Tuning a helical minibinder against an ArsR family regulator

The starting design was a minibinder of 93 residues that laid its first two helices against a largely helical ArsR family transcriptional regulator from Bacteroidota.

Target: MATEKVMDDEKRVDKAAYVLKAVAHPLRIKIIQMLNDSKELNVSTIYKNLNAEQSLISHHLINMRDKGILDIRRSGKNIYYFLVDTAVAEVIDCIYKSKILA

Starting binder: NKKEEKKEKKKRKKNFKKIKKLIKKIKKDLKEVYKDWKKVFEDDPEVLDNFAEALIQLIKRMVPPIIGNYDLDEDEVDEMFDMVDDLKPELQQ

Predicted starting complex, target first:
Amino acid sequence: MATEKVMDDEKRVDKAAYVLKAVAHPLRIKIIQMLNDSKELNVSTIYKNLNAEQSLISHHLINMRDKGILDIRRSGKNIYYFLVDTAVAEVIDCIYKSKILA
Amino acid sequence: NKKEEKKEKKKRKKNFKKIKKLIKKIKKDLKEVYKDWKKVFEDDPEVLDNFAEALIQLIKRMVPPIIGNYDLDEDEVDEMFDMVDDLKPELQQ
Repeated sequence: MATEKVMDDEKRVDKAAYVLKAVAHPLRIKIIQMLNDSKELNVSTIYKNLNAEQSLISHHLINMRDKGILDIRRSGKNIYYFLVDTAVAEVIDCIYKSKILA
Repeated sequence: NKKEEKKEKKKRKKNFKKIKKLIKKIKKDLKEVYKDWKKVFEDDPEVLDNFAEALIQLIKRMVPPIIGNYDLDEDEVDEMFDMVDDLKPELQQ
């Protein structure tokens, strides 16, 4: 009972650390901020807003989905990405709350 | 009764050791995270200090629920929070 609960807490910590390591990339941080603000977005909206190549954005989105950071929702022919867990976005928000980028 | 008290004391010491190992693992994982994010922010002291503080708040949210699952005495709890408070200076070395 207590041992199983400690193991569950360890798994949650491992997952949090894994996610934070995976998103330590400038473009991924921006993608996560957009998804946190807009709840879900398609690839076209993301790469156009970031003024980035579609293939580059798709690569990051697929990688983060494979790692369980993002997931997809299909609506007809459209594919939308959304955050599985908002905790990582909360950490990012704390970092940028008082920062003014040049 | 004395037998039960001795059995409970041994169980509490075993649980304390397990929790201590878990907190050390959390700190290790967060130190690795900090190193990766340091590369992203290119040694910006203000941003890095904000991130270090965010990691402190994260571990402070994780530890009390873990401690609350066990019957620890006041000194044991204080030691756990001291370990948590040491994270920030350890990150910034």

Binder K25 and E32 formed salt bridges with target D14 and K21, while binder W37, F41 and F51 met a hydrophobic patch around target I95. All structures and outcomes here were computed predictions of the interface, not measurements. Each mutant was built on and compared with the template, the best design up to that point.

With K25R+D29K+V47M+N50G applied, predicted binding stayed about the same, and the template was retained. Binder K29 turned a like-charge encounter with target D14 into a salt bridge, and R25 paired with target E10 instead. Binder G50, however, lost the hydrogen bond to target S98, so gains and losses may have cancelled.

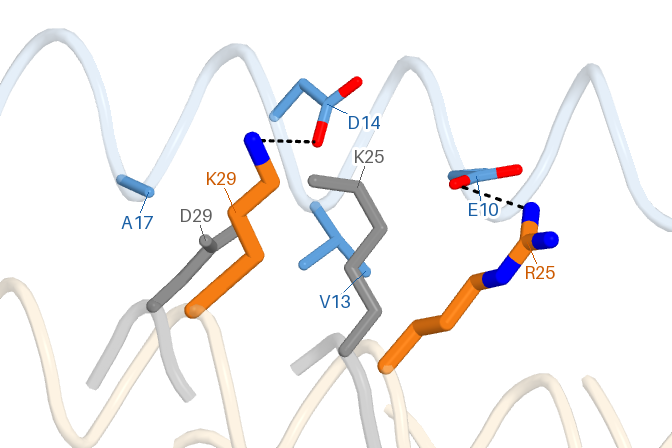
D29K and K25R near target E10, V13, D14 and A17, with old side chains gray, new ones orange and target residues blue. Throughout, dashed lines are the polar contacts of just the one model drawn; a bond that most other predictions lack is treated as absent in the text.

With K25R+I26L+F51L, modelled binding came out stronger, and this became the template. Binder R25 kept the bridge to target D14, L26 stayed against target V13, and L51 held target I95 but left V91. Elsewhere, binder R61 gained a salt bridge to target E90 and A54 met target C94. The helices may have seated better, though no single substitution could be credited.

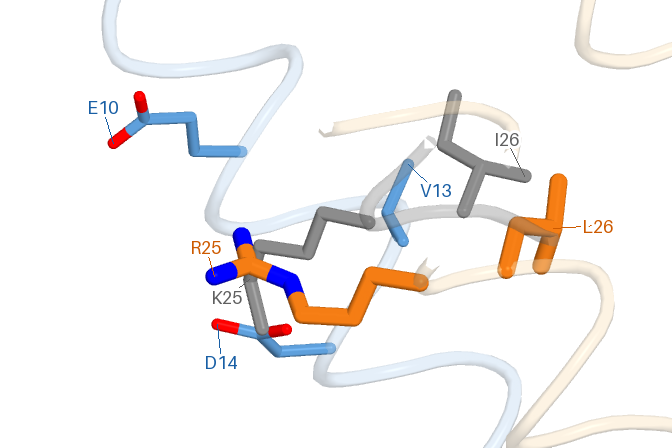
K25R and I26L beside target E10, V13 and D14.

Following L26I+F41W, the complex showed greatly impaired predicted binding. Binder position 26 touched target V13 either way, but W41 rested against target I29, leaving the phenylalanine's partners I95 and Y96. The larger ring perhaps fitted poorly, and binder A54 also lost target C94.

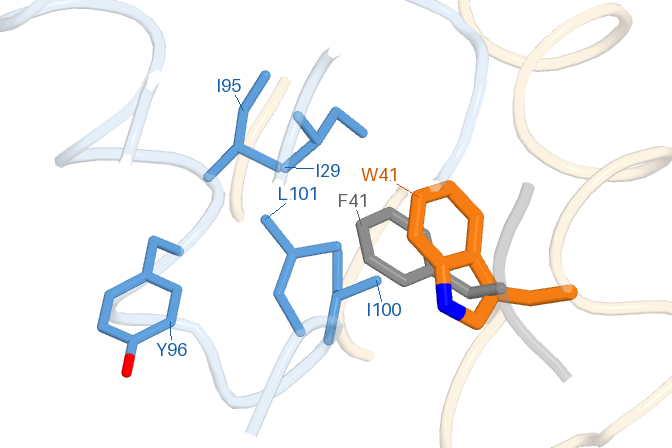
F41W among target I29, I95 and Y96.

Computed for L26H+E46S+I66K: much weaker binding, with no reliable placement on the target. Binder L26 had covered target V13, I66 had leaned on target D9, and E46 had only grazed the target. Replacing two hydrophobic contacts with polar side chains was a plausible cause.

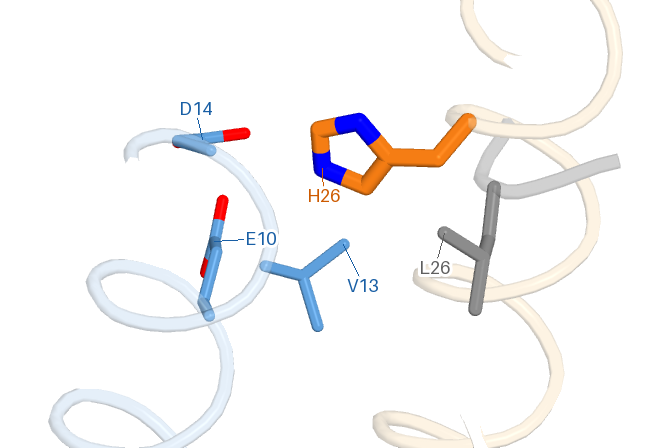
L26H near target E10, V13 and D14.

With M62L applied, binding was predicted to improve, and the substitution was carried forward. Binder M62 had lain against target V13 and A16, whereas the shorter leucine only brushed A16. Binder E53 picked up target C94, but the contacts did not clearly explain the gain.

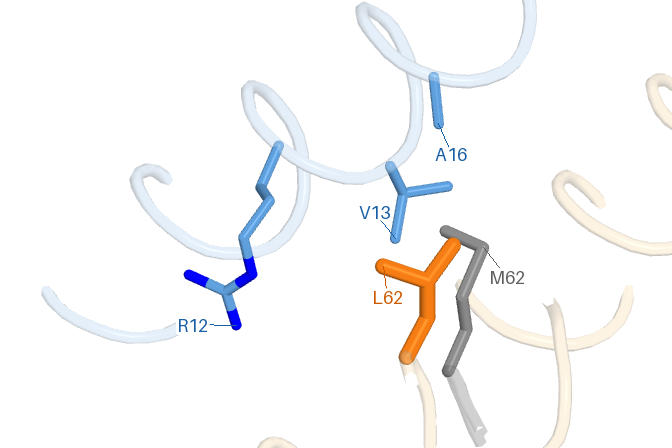
M62L beside target R12, V13 and A16.

With N50G, computed binding came out weaker than for the template. Binder N50 had by now settled against target I95, hydrogen bonding to its backbone, and glycine scarcely reached it. This lone substitution suggested that the amide was useful, although glycine can also loosen a helix.

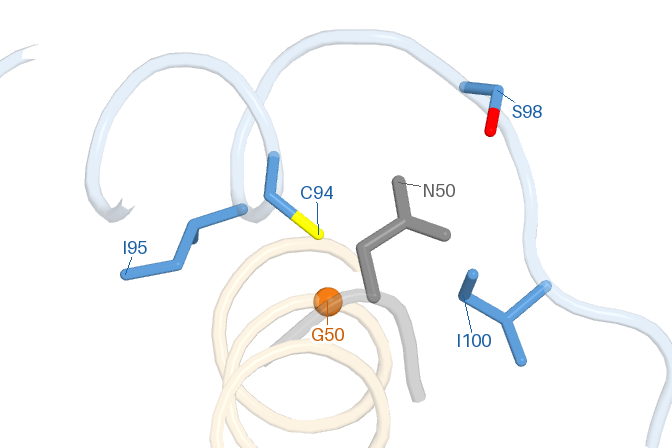
N50G near target C94, I95 and S98.

Following R25Y+E32L+D36W+L51K, predicted binding was severely impaired and the binder's position became uncertain. The mutant removed the binder charges that paired with target D14 and K21, added bulk at binder position 36, and put lysine where leucine had met hydrophobic target I95. Any of these could have contributed.

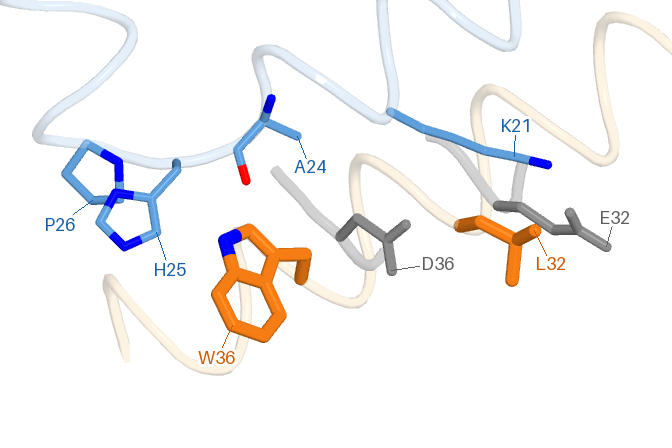
D36W and E32L near target K21, A24, H25 and P26.

Computed for K18L+N69G: tighter binding, making this the new template. Binder K18 had touched target V6, while L18 had no consistent partner in this model. At binder position 69, asparagine had skimmed target K5 and D9, and glycine skimmed only K5. These contacts left the improvement unexplained.

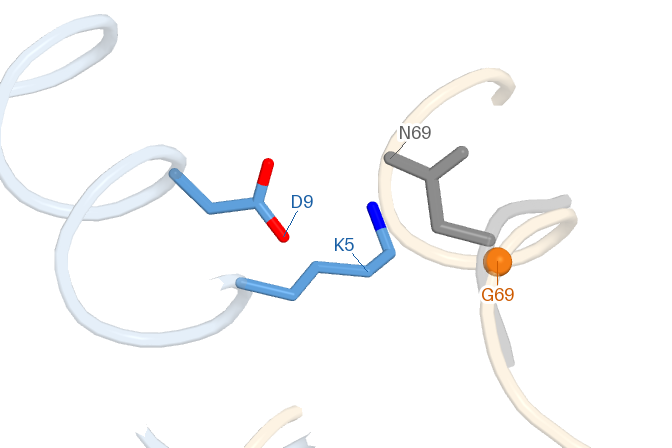
N69G beside target K5 and D9.

With R25F+V40R+G69S applied, binding was expected to fall sharply, and no dependable arrangement emerged. Phenylalanine could not replace binder R25's salt bridges to target E10 and D14. Binder V40 had nestled among target A24, H25, P26 and I29, a mostly nonpolar spot that probably suited a long, charged arginine badly.

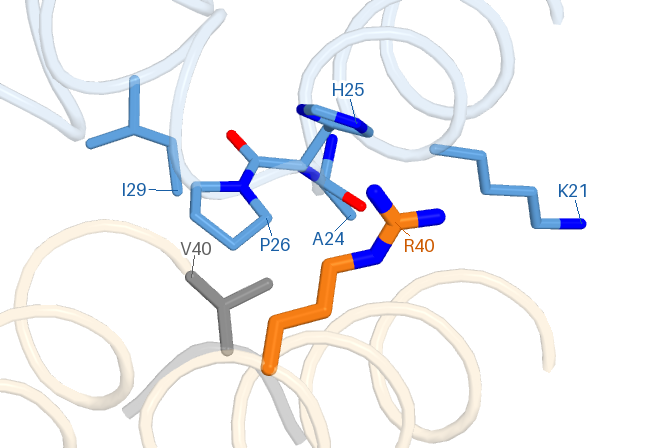
V40R, laid onto the template's pose, near target A24, H25, P26 and I29.

With L58F+R61K+E76Q+L91I, modelled binding came out weaker. Binder F58 traded target A87 for A16, L20 and V91, while K61 kept the salt bridge to target E90 without arginine's packing. Binder positions 76 and 91 lay off the interface. The ring's wider reach brought no net benefit in this combination.

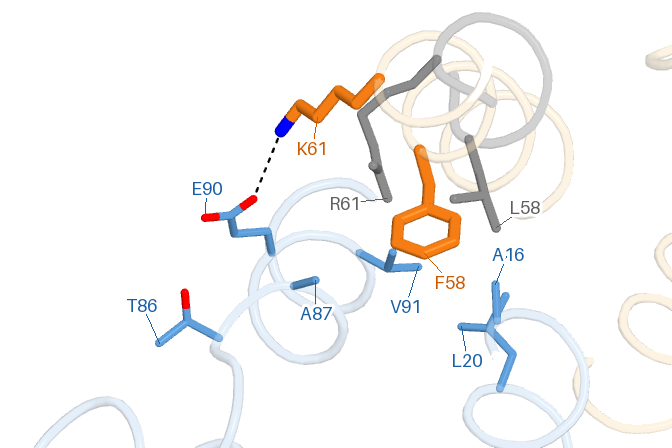
L58F and R61K among target A16, L20, A87, E90 and V91.

Following D29G+D36P+W37Y+L62M, the complex showed far poorer predicted binding and no trustworthy pose. Binder W37 had filled the patch around target V23, A24, I29 and I95, where tyrosine would introduce a hydroxyl. Glycine and proline might also have disrupted the binder's first helix just ahead of that anchor.

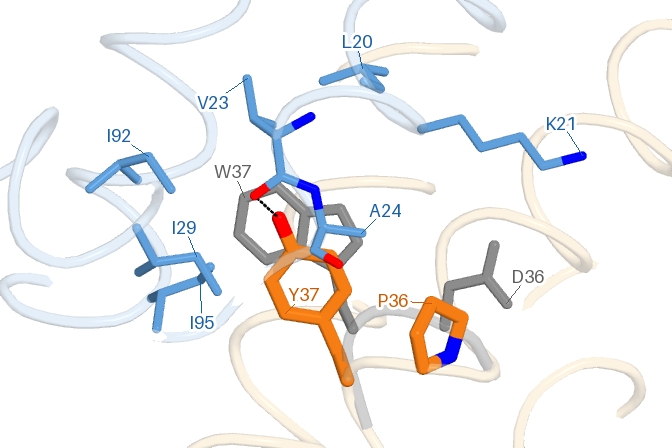
W37Y and D36P near target L20, K21, V23, A24, I29 and I95.

Computed for W37F+E46D+A54G+M80L: tighter binding, and all four substitutions entered the template. Binder F37 retained target V23, A24, I29 and I95, giving up V91, I92 and L20, including the hydrogen bond to L20's backbone. Binder G54 largely withdrew from target V91 and C94, D46 and L80 had no steady partners, and Y70 gained a hydrogen bond to target D9. Smaller side chains may have eased the fit; tryptophan, at least, appeared dispensable.

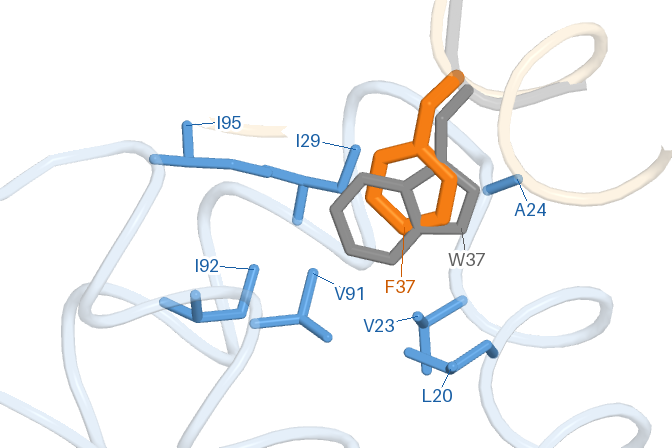
W37F among target L20, V23, A24, I29, V91, I92 and I95.

With K14E+N50G+L58F applied, predicted binding was reduced. Binder position 14 stayed clear of the target, G50 again lost the backbone hydrogen bond, and F58 added target A16 and L20 to A87. Meanwhile binder F37 and F41 both let go of target I95, suggesting that the hydrophobic center had shifted.

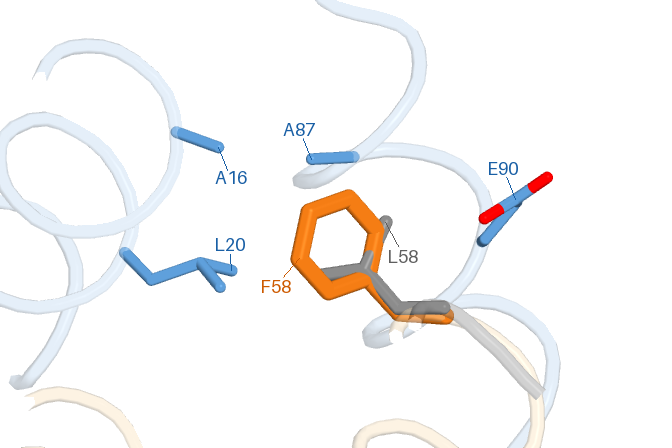
L58F near target A16, L20, A87 and E90.

With V33Y+L55Y+L62M+I66M, computed binding came out far weaker, and the docking was unresolved. Binder V33 had sat against target L20 and K21, with L55 just reaching target L20 and V91, so two tyrosines may have crowded that space. The methionines also replaced branched side chains facing target V13 and D9.

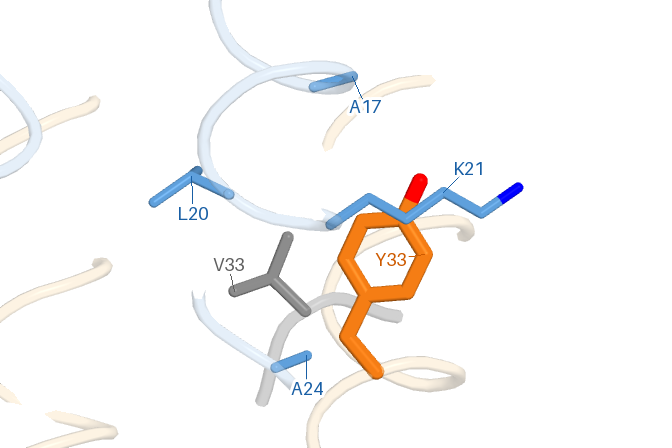
V33Y beside target A17, L20, K21 and A24.

Following D36S+V40T+E53K+L62Y, modelled binding was badly impaired, with no convincing placement. Binder D36 and E53 had made only glancing contacts. Likelier causes were threonine's hydroxyl in binder V40's mostly nonpolar niche and a bulky tyrosine where L62 now met target V13, though neither was tested alone.

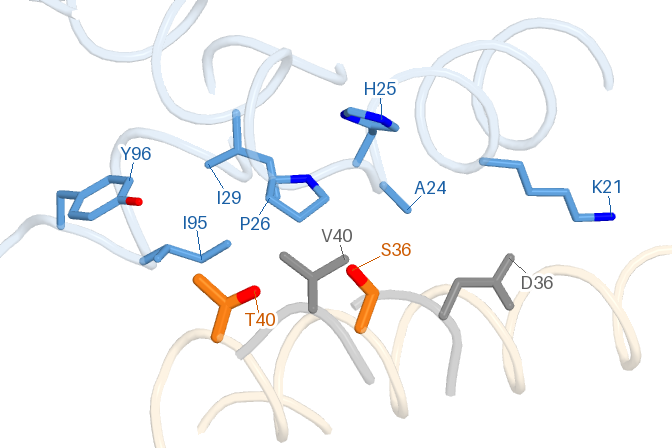
V40T and D36S, laid onto the template's pose, near target K21, A24, H25, P26 and I29.

Computed for L58F+E74D: weaker binding. Binder F58 touched target A16 as well as leucine's partner A87, and position 74 had no lasting target contact. Every mutant carrying L58F had fared worse, and this one most directly suggested that the ring was a poor fit.

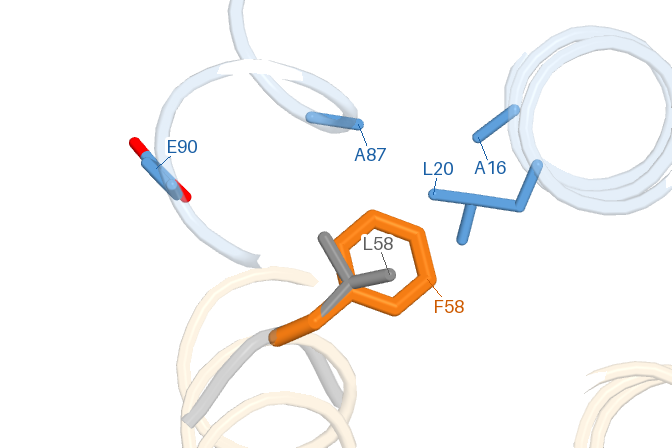
L58F beside target A16, L20, A87 and E90.

With R25I+L51Q applied, binding was predicted to drop steeply. Binder I25 lost both salt bridges to target E10 and D14, Q51 hardly reached target I95, and F37 slipped off target V23 and I95. A nonpolar residue now faced acids and a polar one faced the hydrophobic patch, probably mismatching both regions.

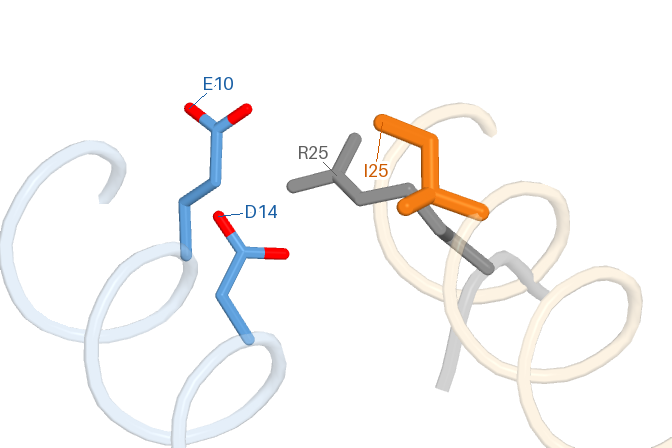
R25I near target E10 and D14.

The best design overall carried K18L+K25R+I26L+W37F+E46D+F51L+A54G+M62L+N69G+M80L. Its predicted binding was far better than the starting design's, and its interface was modelled with confidence.

Final binder: NKKEEKKEKKKRKKNFKLIKKLIKRLKKDLKEVYKDFKKVFEDDPDVLDNLAEGLIQLIKRLVPPIIGGYDLDEDEVDELFDMVDDLKPELQQ

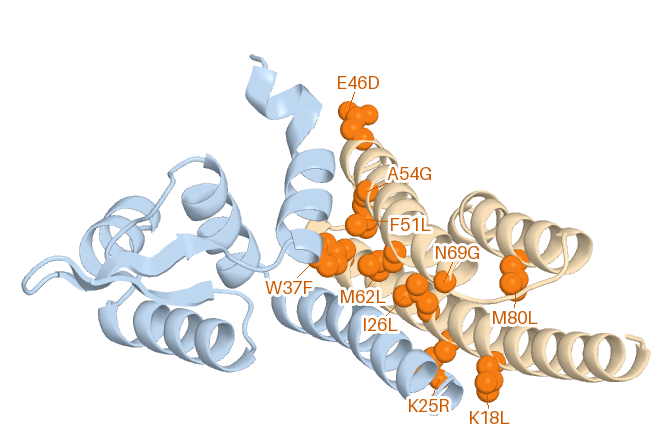
The final complex, with the target pale blue, the binder pale orange and side chains that differ from the start as orange spheres.

Taken together, the predictions favored a hydrophobic center of moderately sized side chains. Binder F37, V40, F41 and L51 covered the surface formed by target V23, A24, P26, I29 and I95, with binder V33 against target L20. Leucines at binder positions 22, 26 and 62 surrounded target V13, and leucine at 58 suited target A87.

Around that center, the models favored matched polar partners: binder R25 for target E10 and D14, E32 for target K21, R61 for target E90, N50 for the backbone of target I95, and Y70 for target D9. They argued against glycine at binder position 50 and phenylalanine at 58. More tentatively, since these changes came in groups, they disfavored an uncharged residue at 25, larger aromatics at 33, 41 or 62, polar residues at 26, 40 or 51, and proline within the first helix.